The target is a ThiS family protein from Methanomassiliicoccales.

Target sequence: MTKVLFRTYGHPTHLVGGGQMDIEFPGVTVKDLLDELIKTFGDPMRKILYPKDGKFSEMLYVLINGSNMSYLDGLSSRLKDGDVVAVLPITAGG

Starting antibody Fv, numbered sequentially along each chain: VH: EVQLVESGGGLVQPGRSLRLSCAASGFTSSSFIMHWVRQAPGKGLEWVSGILWSVDFEGYADSVKGRFTISRDNAKNSLYLQMNSLRAEDTALYYCAKMTVKTLGIKRLDVVWGQGTMVTVSS VL: DIQMTQSPSSVSASVGDRVTITCRATQGIKKGLAWYQQKPGKAPKLLIYAASTLQSGVPSRFSGSGSGTDFTLTISSLQPEDFATYYCQQLLSFNSTFGGGTKVEIK

Computed backbone of the complex, before any changes:
Amino acid sequence: MTKVLFRTYGHPTHLVGGGQMDIEFPGVTVKDLLDELIKTFGDPMRKILYPKDGKFSEMLYVLINGSNMSYLDGLSSRLKDGDVVAVLPITAGG
Amino acid sequence: EVQLVESGGGLVQPGRSLRLSCAASGFTSSSFIMHWVRQAPGKGLEWVSGILWSVDFEGYADSVKGRFTISRDNAKNSLYLQMNSLRAEDTALYYCAKMTVKTLGIKRLDVVWGQGTMVTVSS
Amino acid sequence: DIQMTQSPSSVSASVGDRVTITCRATQGIKKGLAWYQQKPGKAPKLLIYAASTLQSGVPSRFSGSGSGTDFTLTISSLQPEDFATYYCQQLLSFNSTFGGGTKVEIK
Repeated sequence: MTKVLFRTYGHPTHLVGGGQMDIEFPGVTVKDLLDELIKTFGDPMRKILYPKDGKFSEMLYVLINGSNMSYLDGLSSRLKDGDVVAVLPITAGG
Repeated sequence: EVQLVESGGGLVQPGRSLRLSCAASGFTSSSFIMHWVRQAPGKGLEWVSGILWSVDFEGYADSVKGRFTISRDNAKNSLYLQMNSLRAEDTALYYCAKMTVKTLGIKRLDVVWGQGTMVTVSS
Repeated sequence: DIQMTQSPSSVSASVGDRVTITCRATQGIKKGLAWYQQKPGKAPKLLIYAASTLQSGVPSRFSGSGSGTDFTLTISSLQPEDFATYYCQQLLSFNSTFGGGTKVEIK
């Protein structure tokens, strides 16, 4: 189990109830975290993260401790206990 | 085409405040980051601050954190830098820059710069 | 913040020379690196992003390589218009810091 601080900005804040939460999940990757978020928050979260079948949103900027996951290993980027994962919409309303 | 025009620079005494503006034209989306980058006379580029155009998420260089505040007014297509407690080492030409990304810089990156506004902090 | 160290700080070279400039990050940044050219009195110009991708309109004599912490900008045959200062910038973090610059001067 890996435990991180999950932060949201803009639209996803509505689902998380205050914009941040500690989350514990099985696995070590960003994808594993997102699977747990979908399990926790259901289809509304899935539609935010994967608005096109199986493809992670091109409208979200994901930071791991301030670092852009796209310059790491994307969804395969590894997380460790205490990491801060922020999800930011790149476009308003997107 | 995107054009950026900085203003608000000038000569100011240490400890005083100054507000820089960056007027933008030609924006066609909100998928970009706006930056302030400064360059002291004869020195290199220093990233100062950045803000997402879509949401209130910003960052600051350690050298200015707590003294400078970046802000935006999307209705006016304007970026601002409020500079408080100015020091001699803040003397620089201040550029605003627009960084347009596709897949956050992996597939495409474009950067548009203004011409800069000069800030001189001296007694 | 990730620190970026460029070397050399300056290089004297002749037209036609091969010039190599290096940039080192204090932590791995994979391919999150851009290179800029700046001429006196002008704003910087983006040359290369994603470590090795040439920006549109940039001559093919410019190339970038590297991954992780060590990066290289190469000018294969220096031209008169290439005398300028070159900067790297890491784009891994939102606080996207620059290297100290490398001035390329006429010998």

All the structures and binding effects described here are computed predictions, and none has been measured.

The first step puts isoleucine in place of light Leu91, in CDR-L3. Incorporating this mutation is predicted to boost affinity. Leucine rests against the target's Tyr71, and so does isoleucine, so the visible differences lie in the heavy chain. Heavy Ile33 now meets target Tyr61, while heavy Lys102 reaches Tyr71 and makes a backbone hydrogen bond to target Asn68. In exchange, heavy Leu104 leaves Tyr61 and Asn68, and heavy Gly105 loses its backbone hydrogen bond to Tyr71. The benefit may therefore be indirect, arising from how the neighboring CDR-H3 loop settles. Light Ile91 enters the working design, the best so far and the basis for the next step.

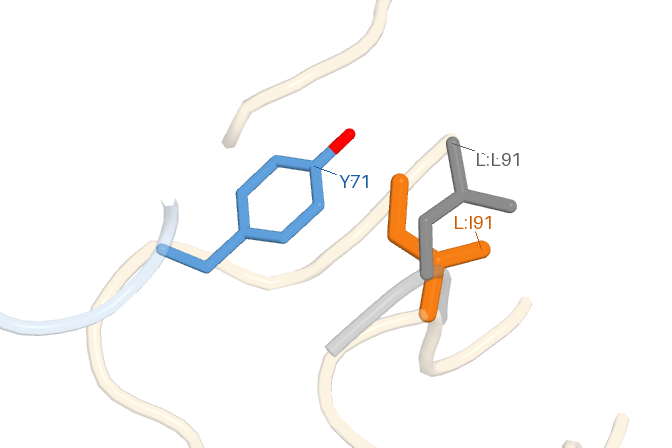
Isoleucine in place of light Leu91, with the old side chain in gray, the new one in orange and target Tyr71 in blue. The close-ups each come from a single predicted structure, whose polar contacts are dashed; the text goes by what most predictions agree on, which may be fewer bonds.

Next comes phenylalanine in place of heavy Ser54, in CDR-H2. The predicted effect of this mutation on binding is strongly negative. Serine hydrogen-bonds to the backbone of target Pro89 and lies against Ile90 and Thr91. With phenylalanine, the complex cannot be modelled reliably, so there are no new contacts to inspect. A reasonable inference is that the ring is too large for a spot so near the target's main chain, and it also lacks serine's hydroxyl. Ser54 stays.

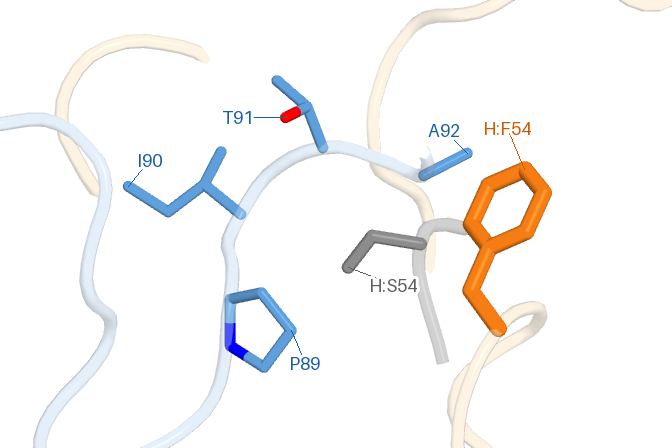
Phenylalanine in place of heavy Ser54, with target Pro89, Ile90, Thr91 and Ala92.

In CDR-H1, asparagine is tried in place of heavy Ser31. What happens to predicted binding is that it goes down. Both residues touch target Ile90 and share a main-chain hydrogen bond with it, so the local contacts do not explain the decline. Farther off, heavy Ser30 and Ser54 gain contact with target Ala92, while heavy Lys102 loses its hold on target Asn68 and Tyr71. That trade may be unfavorable. The working design keeps Ser31.

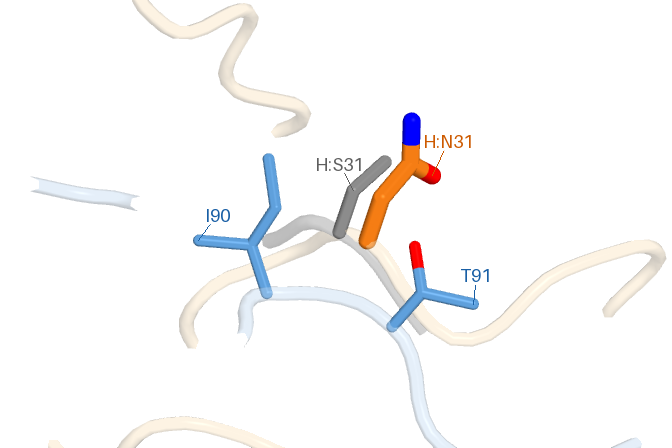
Asparagine in place of heavy Ser31, with target Ile90 and Thr91.

When aspartate is introduced in place of light Ile91, the modelled complex is much tighter. Isoleucine offers target Tyr71 only a nonpolar surface, whereas aspartate keeps the contact and adds a hydrogen bond. A carboxylate is a natural acceptor for a tyrosine hydroxyl. Elsewhere, heavy Val101 gains contact with target Ile90, light Phe94 meets target Tyr61, and heavy Thr103 trades its contact with Ile90 for a hydrogen bond to the backbone of target Glu58. The gain could come from the new bond to Tyr71, these wider adjustments, or both. Light Asp91 is carried forward.

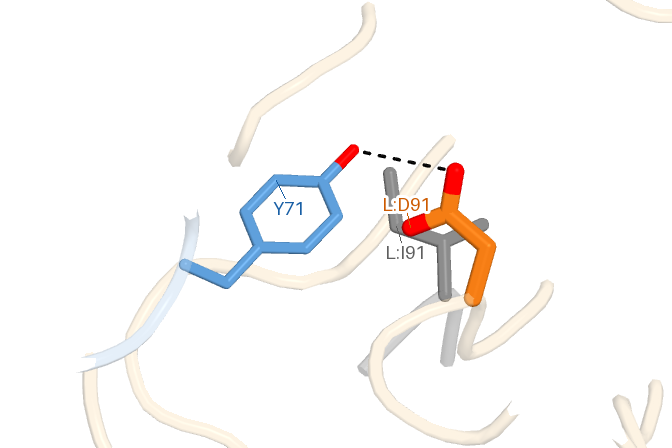
Aspartate in place of light Ile91, with target Tyr71.

Bearing isoleucine in place of heavy Leu52, in CDR-H2, the antibody is expected to bind far less strongly. Either side chain sits against target Tyr61 and Leu88, but the surroundings change. Heavy Ile33 and Val101 both lose Tyr61, and heavy Ser31 no longer leans on target Ile90. New contacts from heavy Leu104 to target Asn68, and from heavy Ile106 to target Ser70 and Tyr71, apparently do not compensate. Isoleucine branches closer to the backbone than leucine does, which may disturb the hydrophobic cluster around Tyr61. Leu52 is retained.

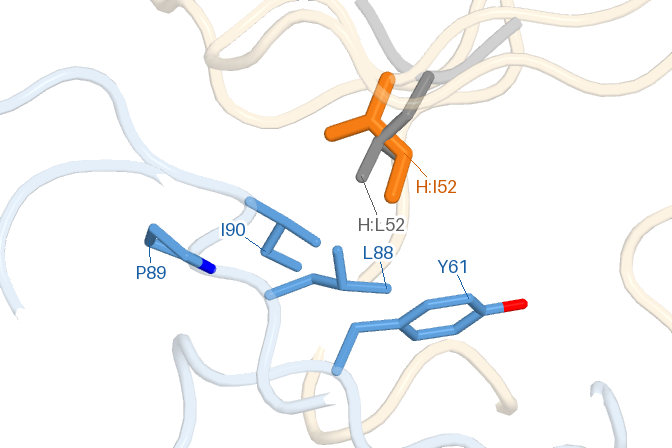
Isoleucine in place of heavy Leu52, with target Tyr61, Leu88, Pro89 and Ile90.

The following step puts lysine in place of light Gly32, in CDR-L1. Incorporating it is predicted to reduce affinity sharply. Glycine only grazes target Tyr71, and the lysine variant yields no dependable model of the complex. A glycine with little contact can look like spare room, but its lack of a side chain may be what lets the tyrosine fit. The mutation is set aside.

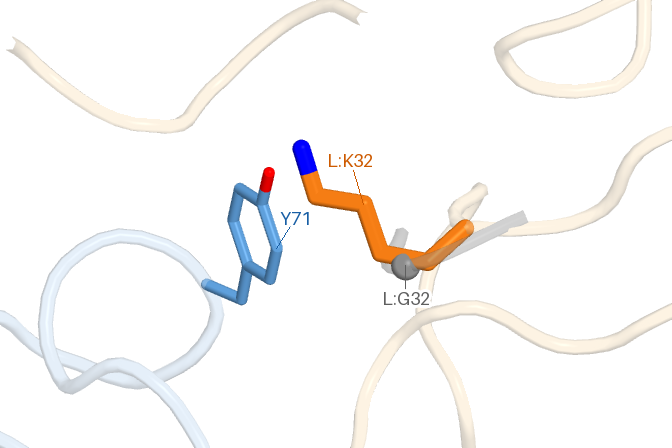
Lysine in place of light Gly32, with target Tyr71.

Back in CDR-L3, the computed effect of histidine in place of light Phe94 on binding is strongly negative. Phenylalanine lies against target Tyr61, and its main chain hydrogen-bonds to that of target Gly66. No trustworthy arrangement emerges for histidine. It could in principle make the same backbone bond, so the likelier problem is that its smaller, more polar ring is a poorer partner for Tyr61. Phe94 remains.

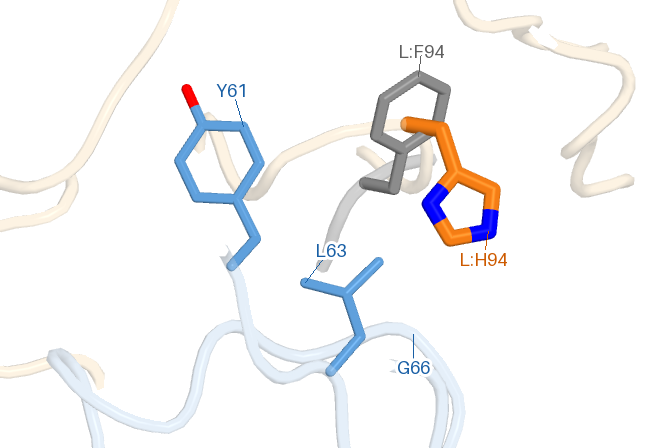
Histidine in place of light Phe94, with target Tyr61, Leu63 and Gly66.

With asparagine in place of heavy Ser30, in CDR-H1, predicted binding more or less stays put. Serine hydrogen-bonds to the target backbone at Ile90 and Ala92 and rests against Ala92. Asparagine merely brushes target Ile90, Thr91, Gly93 and Gly94. Losing the bonds seems to cost little, perhaps because water competes well for them near the end of the target's chain. With nothing gained, the working design keeps serine.

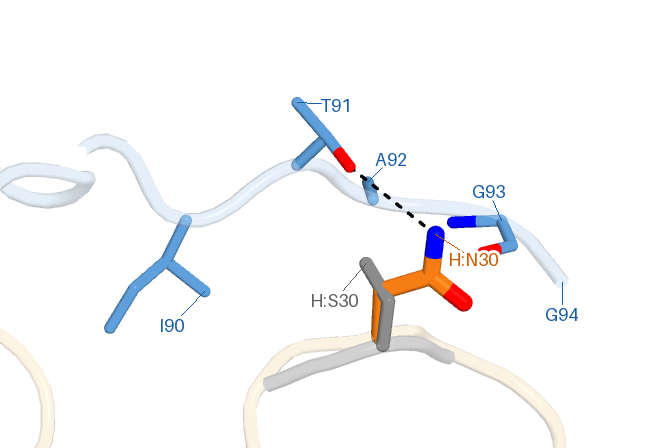
Asparagine in place of heavy Ser30, with the target stretch from Ile90 to Gly94.

When tryptophan is introduced in place of heavy Ser54, the complex is predicted to be much weaker. In the working design, this serine still bonds to the backbone of target Pro89 and touches Ile90. The tryptophan variant cannot be placed on the target with any certainty. Together with the phenylalanine result, this suggests that the site has no room for a large aromatic group, even one able to donate a hydrogen bond. Ser54 again stays.

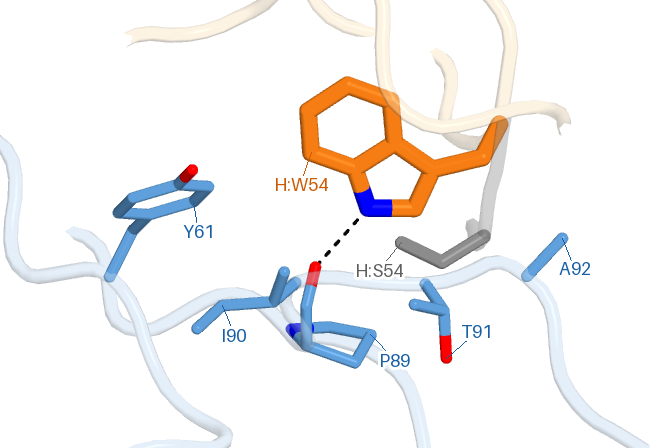
Tryptophan in place of heavy Ser54, with target Tyr61 and Pro89 through Ala92.

Bearing threonine in place of light Asp91, the antibody is computed to bind far less strongly. Aspartate both touches and hydrogen-bonds to target Tyr71, while threonine hardly reaches it. Across the interface, heavy Ile33 and Leu52 lose target Tyr61, and heavy Ser31 stops resting on target Ile90, although heavy Leu104 picks up Tyr61 and heavy Ile106 picks up target Ser70. As with isoleucine at heavy position 52, disruption around Tyr61 may account for part of the loss. Asp91 is kept.

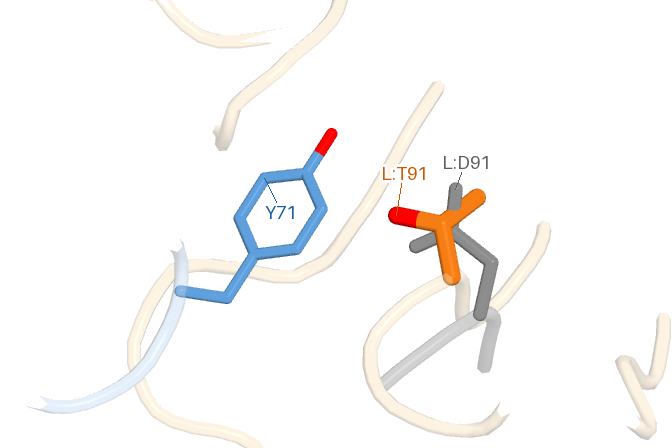
Threonine in place of light Asp91, with target Tyr71.

The next step makes two mutations together: isoleucine in place of heavy Lys102, in CDR-H3, and lysine in place of light Ser93, in CDR-L3. Incorporating the pair is expected to boost affinity. Heavy Ile102 preserves the backbone hydrogen bond to target Asn68 but gives up the one to Ser70, along with the contact with Tyr71. Light Ser93 only skims target Gly66 and Ser67, whereas the longer lysine lies along Ser67 and hydrogen-bonds both to it and to the backbone of target Asn65. These added bonds are a plausible source of the gain, but neither mutation is tested alone, so the credit belongs to the pair. Both join the working design.

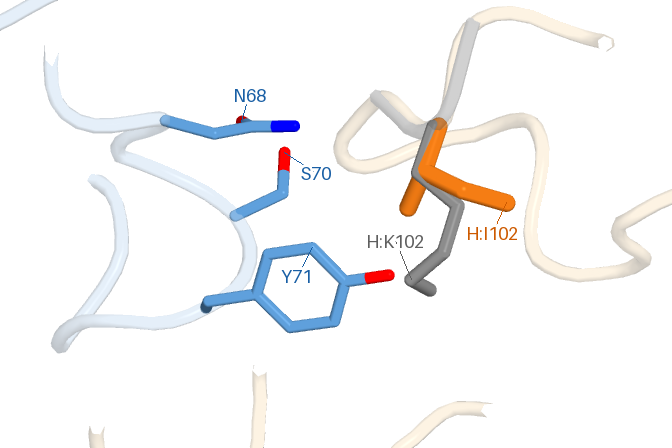
Isoleucine in place of heavy Lys102, with target Asn68, Ser70 and Tyr71.

The predicted effect of glutamine in place of heavy Ser30 on binding is roughly neutral. Serine's hydrogen bonds to the backbone of target Ile90 and Ala92 give way to a main-chain bond with target Thr91. As with asparagine, the position seems to accept different polar side chains without depending on any particular bond. The working design is unchanged.

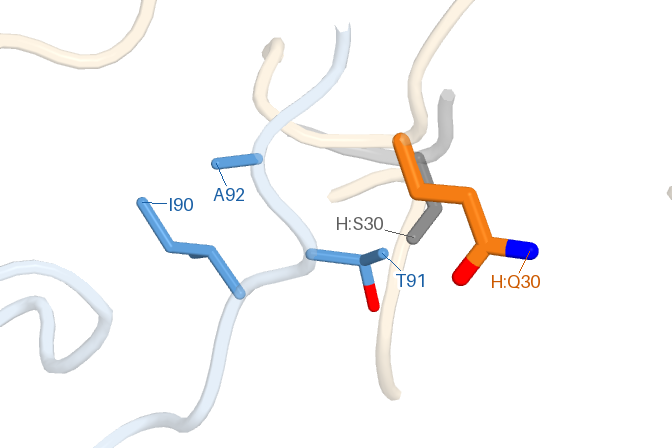
Glutamine in place of heavy Ser30, with target Ile90, Thr91 and Ala92.

What happens to modelled binding with arginine in place of light Gly32 is that it drops steeply. Where glycine scarcely meets target Tyr71, arginine presses against it and forms a hydrogen bond. At the same time, light Asp91 loses both its bond and its contact with Tyr71, and light Leu92 loses target Leu72. Arginine appears to win its contacts by displacing those of CDR-L3, which shows why a new interaction has to be weighed against what its neighbors give up. Gly32 stays.

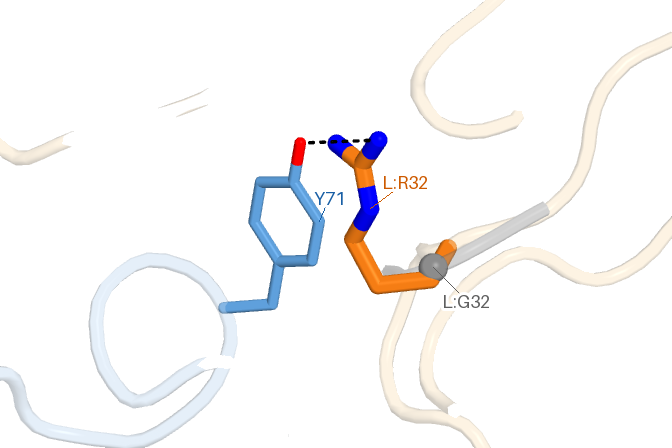
Arginine in place of light Gly32, with target Tyr71.

When aspartate is introduced in place of heavy Leu104, in CDR-H3, the predicted complex is about as tight as before. Leucine nestles against target Phe56, Met69 and Ser70 and makes a backbone hydrogen bond to Ser70. Aspartate keeps that bond and adds another to Ser70, but loses the nonpolar contacts. The polar gain may offset the hydrophobic loss, or this side chain may simply matter little. Leu104 is retained.

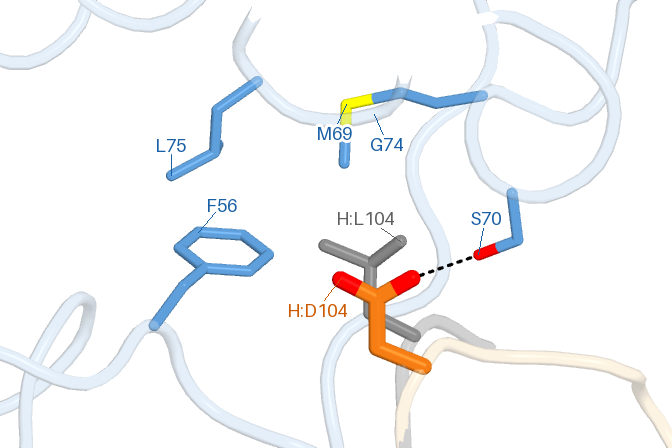
Aspartate in place of heavy Leu104, with target Phe56, Met69, Ser70, Gly74 and Leu75.

Bearing glutamine in place of light Asp91, the antibody is predicted to bind with essentially unchanged strength. Glutamine makes only glancing contact with target Tyr71 and lacks aspartate's hydrogen bond, and light Leu92 also loses its contact with that tyrosine. The bond alone therefore cannot explain aspartate's advantage. One reading that fits all the variants is that the position prefers a polar side chain without a branch at the beta carbon, although glutamine is tested in a later working design than leucine, isoleucine and threonine. Asp91 remains.

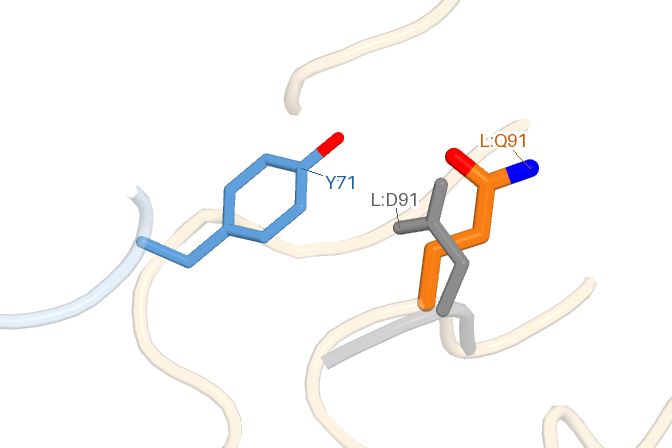
Glutamine in place of light Asp91, with target Tyr71.

Incorporating leucine in place of light Gly32 is expected to reduce affinity greatly. Glycine's faint contact with target Tyr71 gives way to a complex too uncertain to interpret. Since a neutral side chain fares as poorly as lysine and arginine, bulk or a need for glycine's backbone flexibility is a likelier cause than charge. The mutation is not adopted.

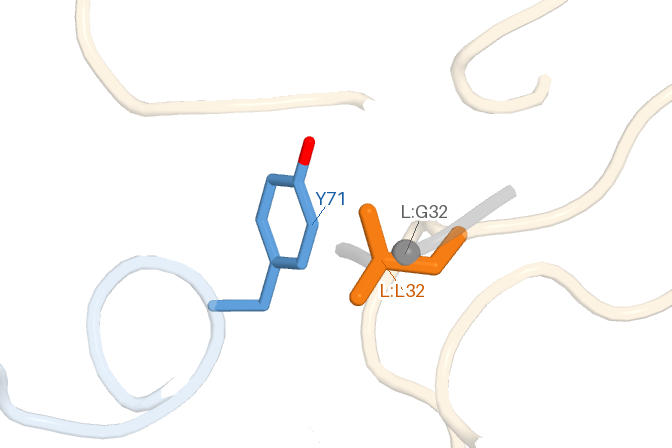
Leucine in place of light Gly32, with target Tyr71.

The best design overall carries aspartate in place of light Leu91, lysine in place of light Ser93 and isoleucine in place of heavy Lys102. It is predicted to bind far better than the starting antibody, and its interface is modelled with confidence.

Final sequences: VH: EVQLVESGGGLVQPGRSLRLSCAASGFTSSSFIMHWVRQAPGKGLEWVSGILWSVDFEGYADSVKGRFTISRDNAKNSLYLQMNSLRAEDTALYYCAKMTVITLGIKRLDVVWGQGTMVTVSS VL: DIQMTQSPSSVSASVGDRVTITCRATQGIKKGLAWYQQKPGKAPKLLIYAASTLQSGVPSRFSGSGSGTDFTLTISSLQPEDFATYYCQQDLKFNSTFGGGTKVEIK

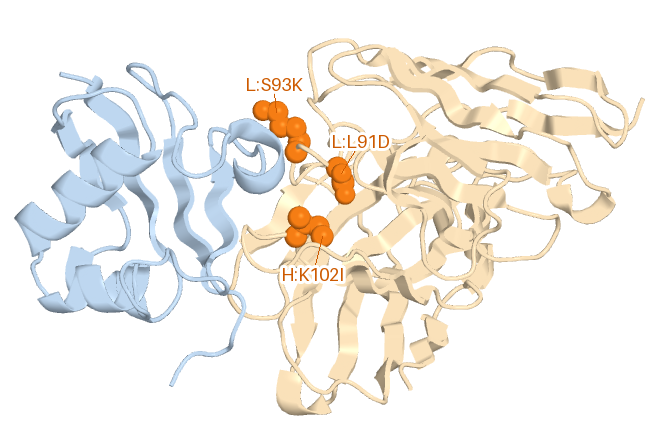
The whole final complex, with the target in pale blue, the antibody in pale orange and the side chains that differ from the start as orange spheres.

The predictions favor a binder that fits closely around the target's Tyr61 and Tyr71. Tyr61 calls for well-shaped nonpolar partners, supplied by heavy Ile33, Leu52 and Val101 and light Phe94. Even isoleucine at heavy 52 or histidine at light 94 carries a large predicted cost. Heavy Val55 and Phe57 extend this surface over target Tyr9, Leu63 and Leu88, though neither is varied. Along the target backbone at Pro89 and Ile90, small serines are favored at heavy 31 and 54.

Around target Tyr71, the predictions favor glycine at light 32 and aspartate at light 91, with glutamine a comparable alternative at the latter. Light Leu92 and Phe94 pair their main chains with target Asn68 and Gly66, and light Lys30 forms an untested salt bridge with target Asp73. Light Lys93 and heavy Ile102 are favored as a pair. There is some freedom at heavy 30, which accepts asparagine or glutamine, and at heavy 104, which accepts aspartate. The changes the predictions most discourage are large aromatic rings at heavy 54, bulky side chains at light 32, threonine or a return to leucine or isoleucine at light 91, and mutations that loosen the nonpolar cluster around target Tyr61.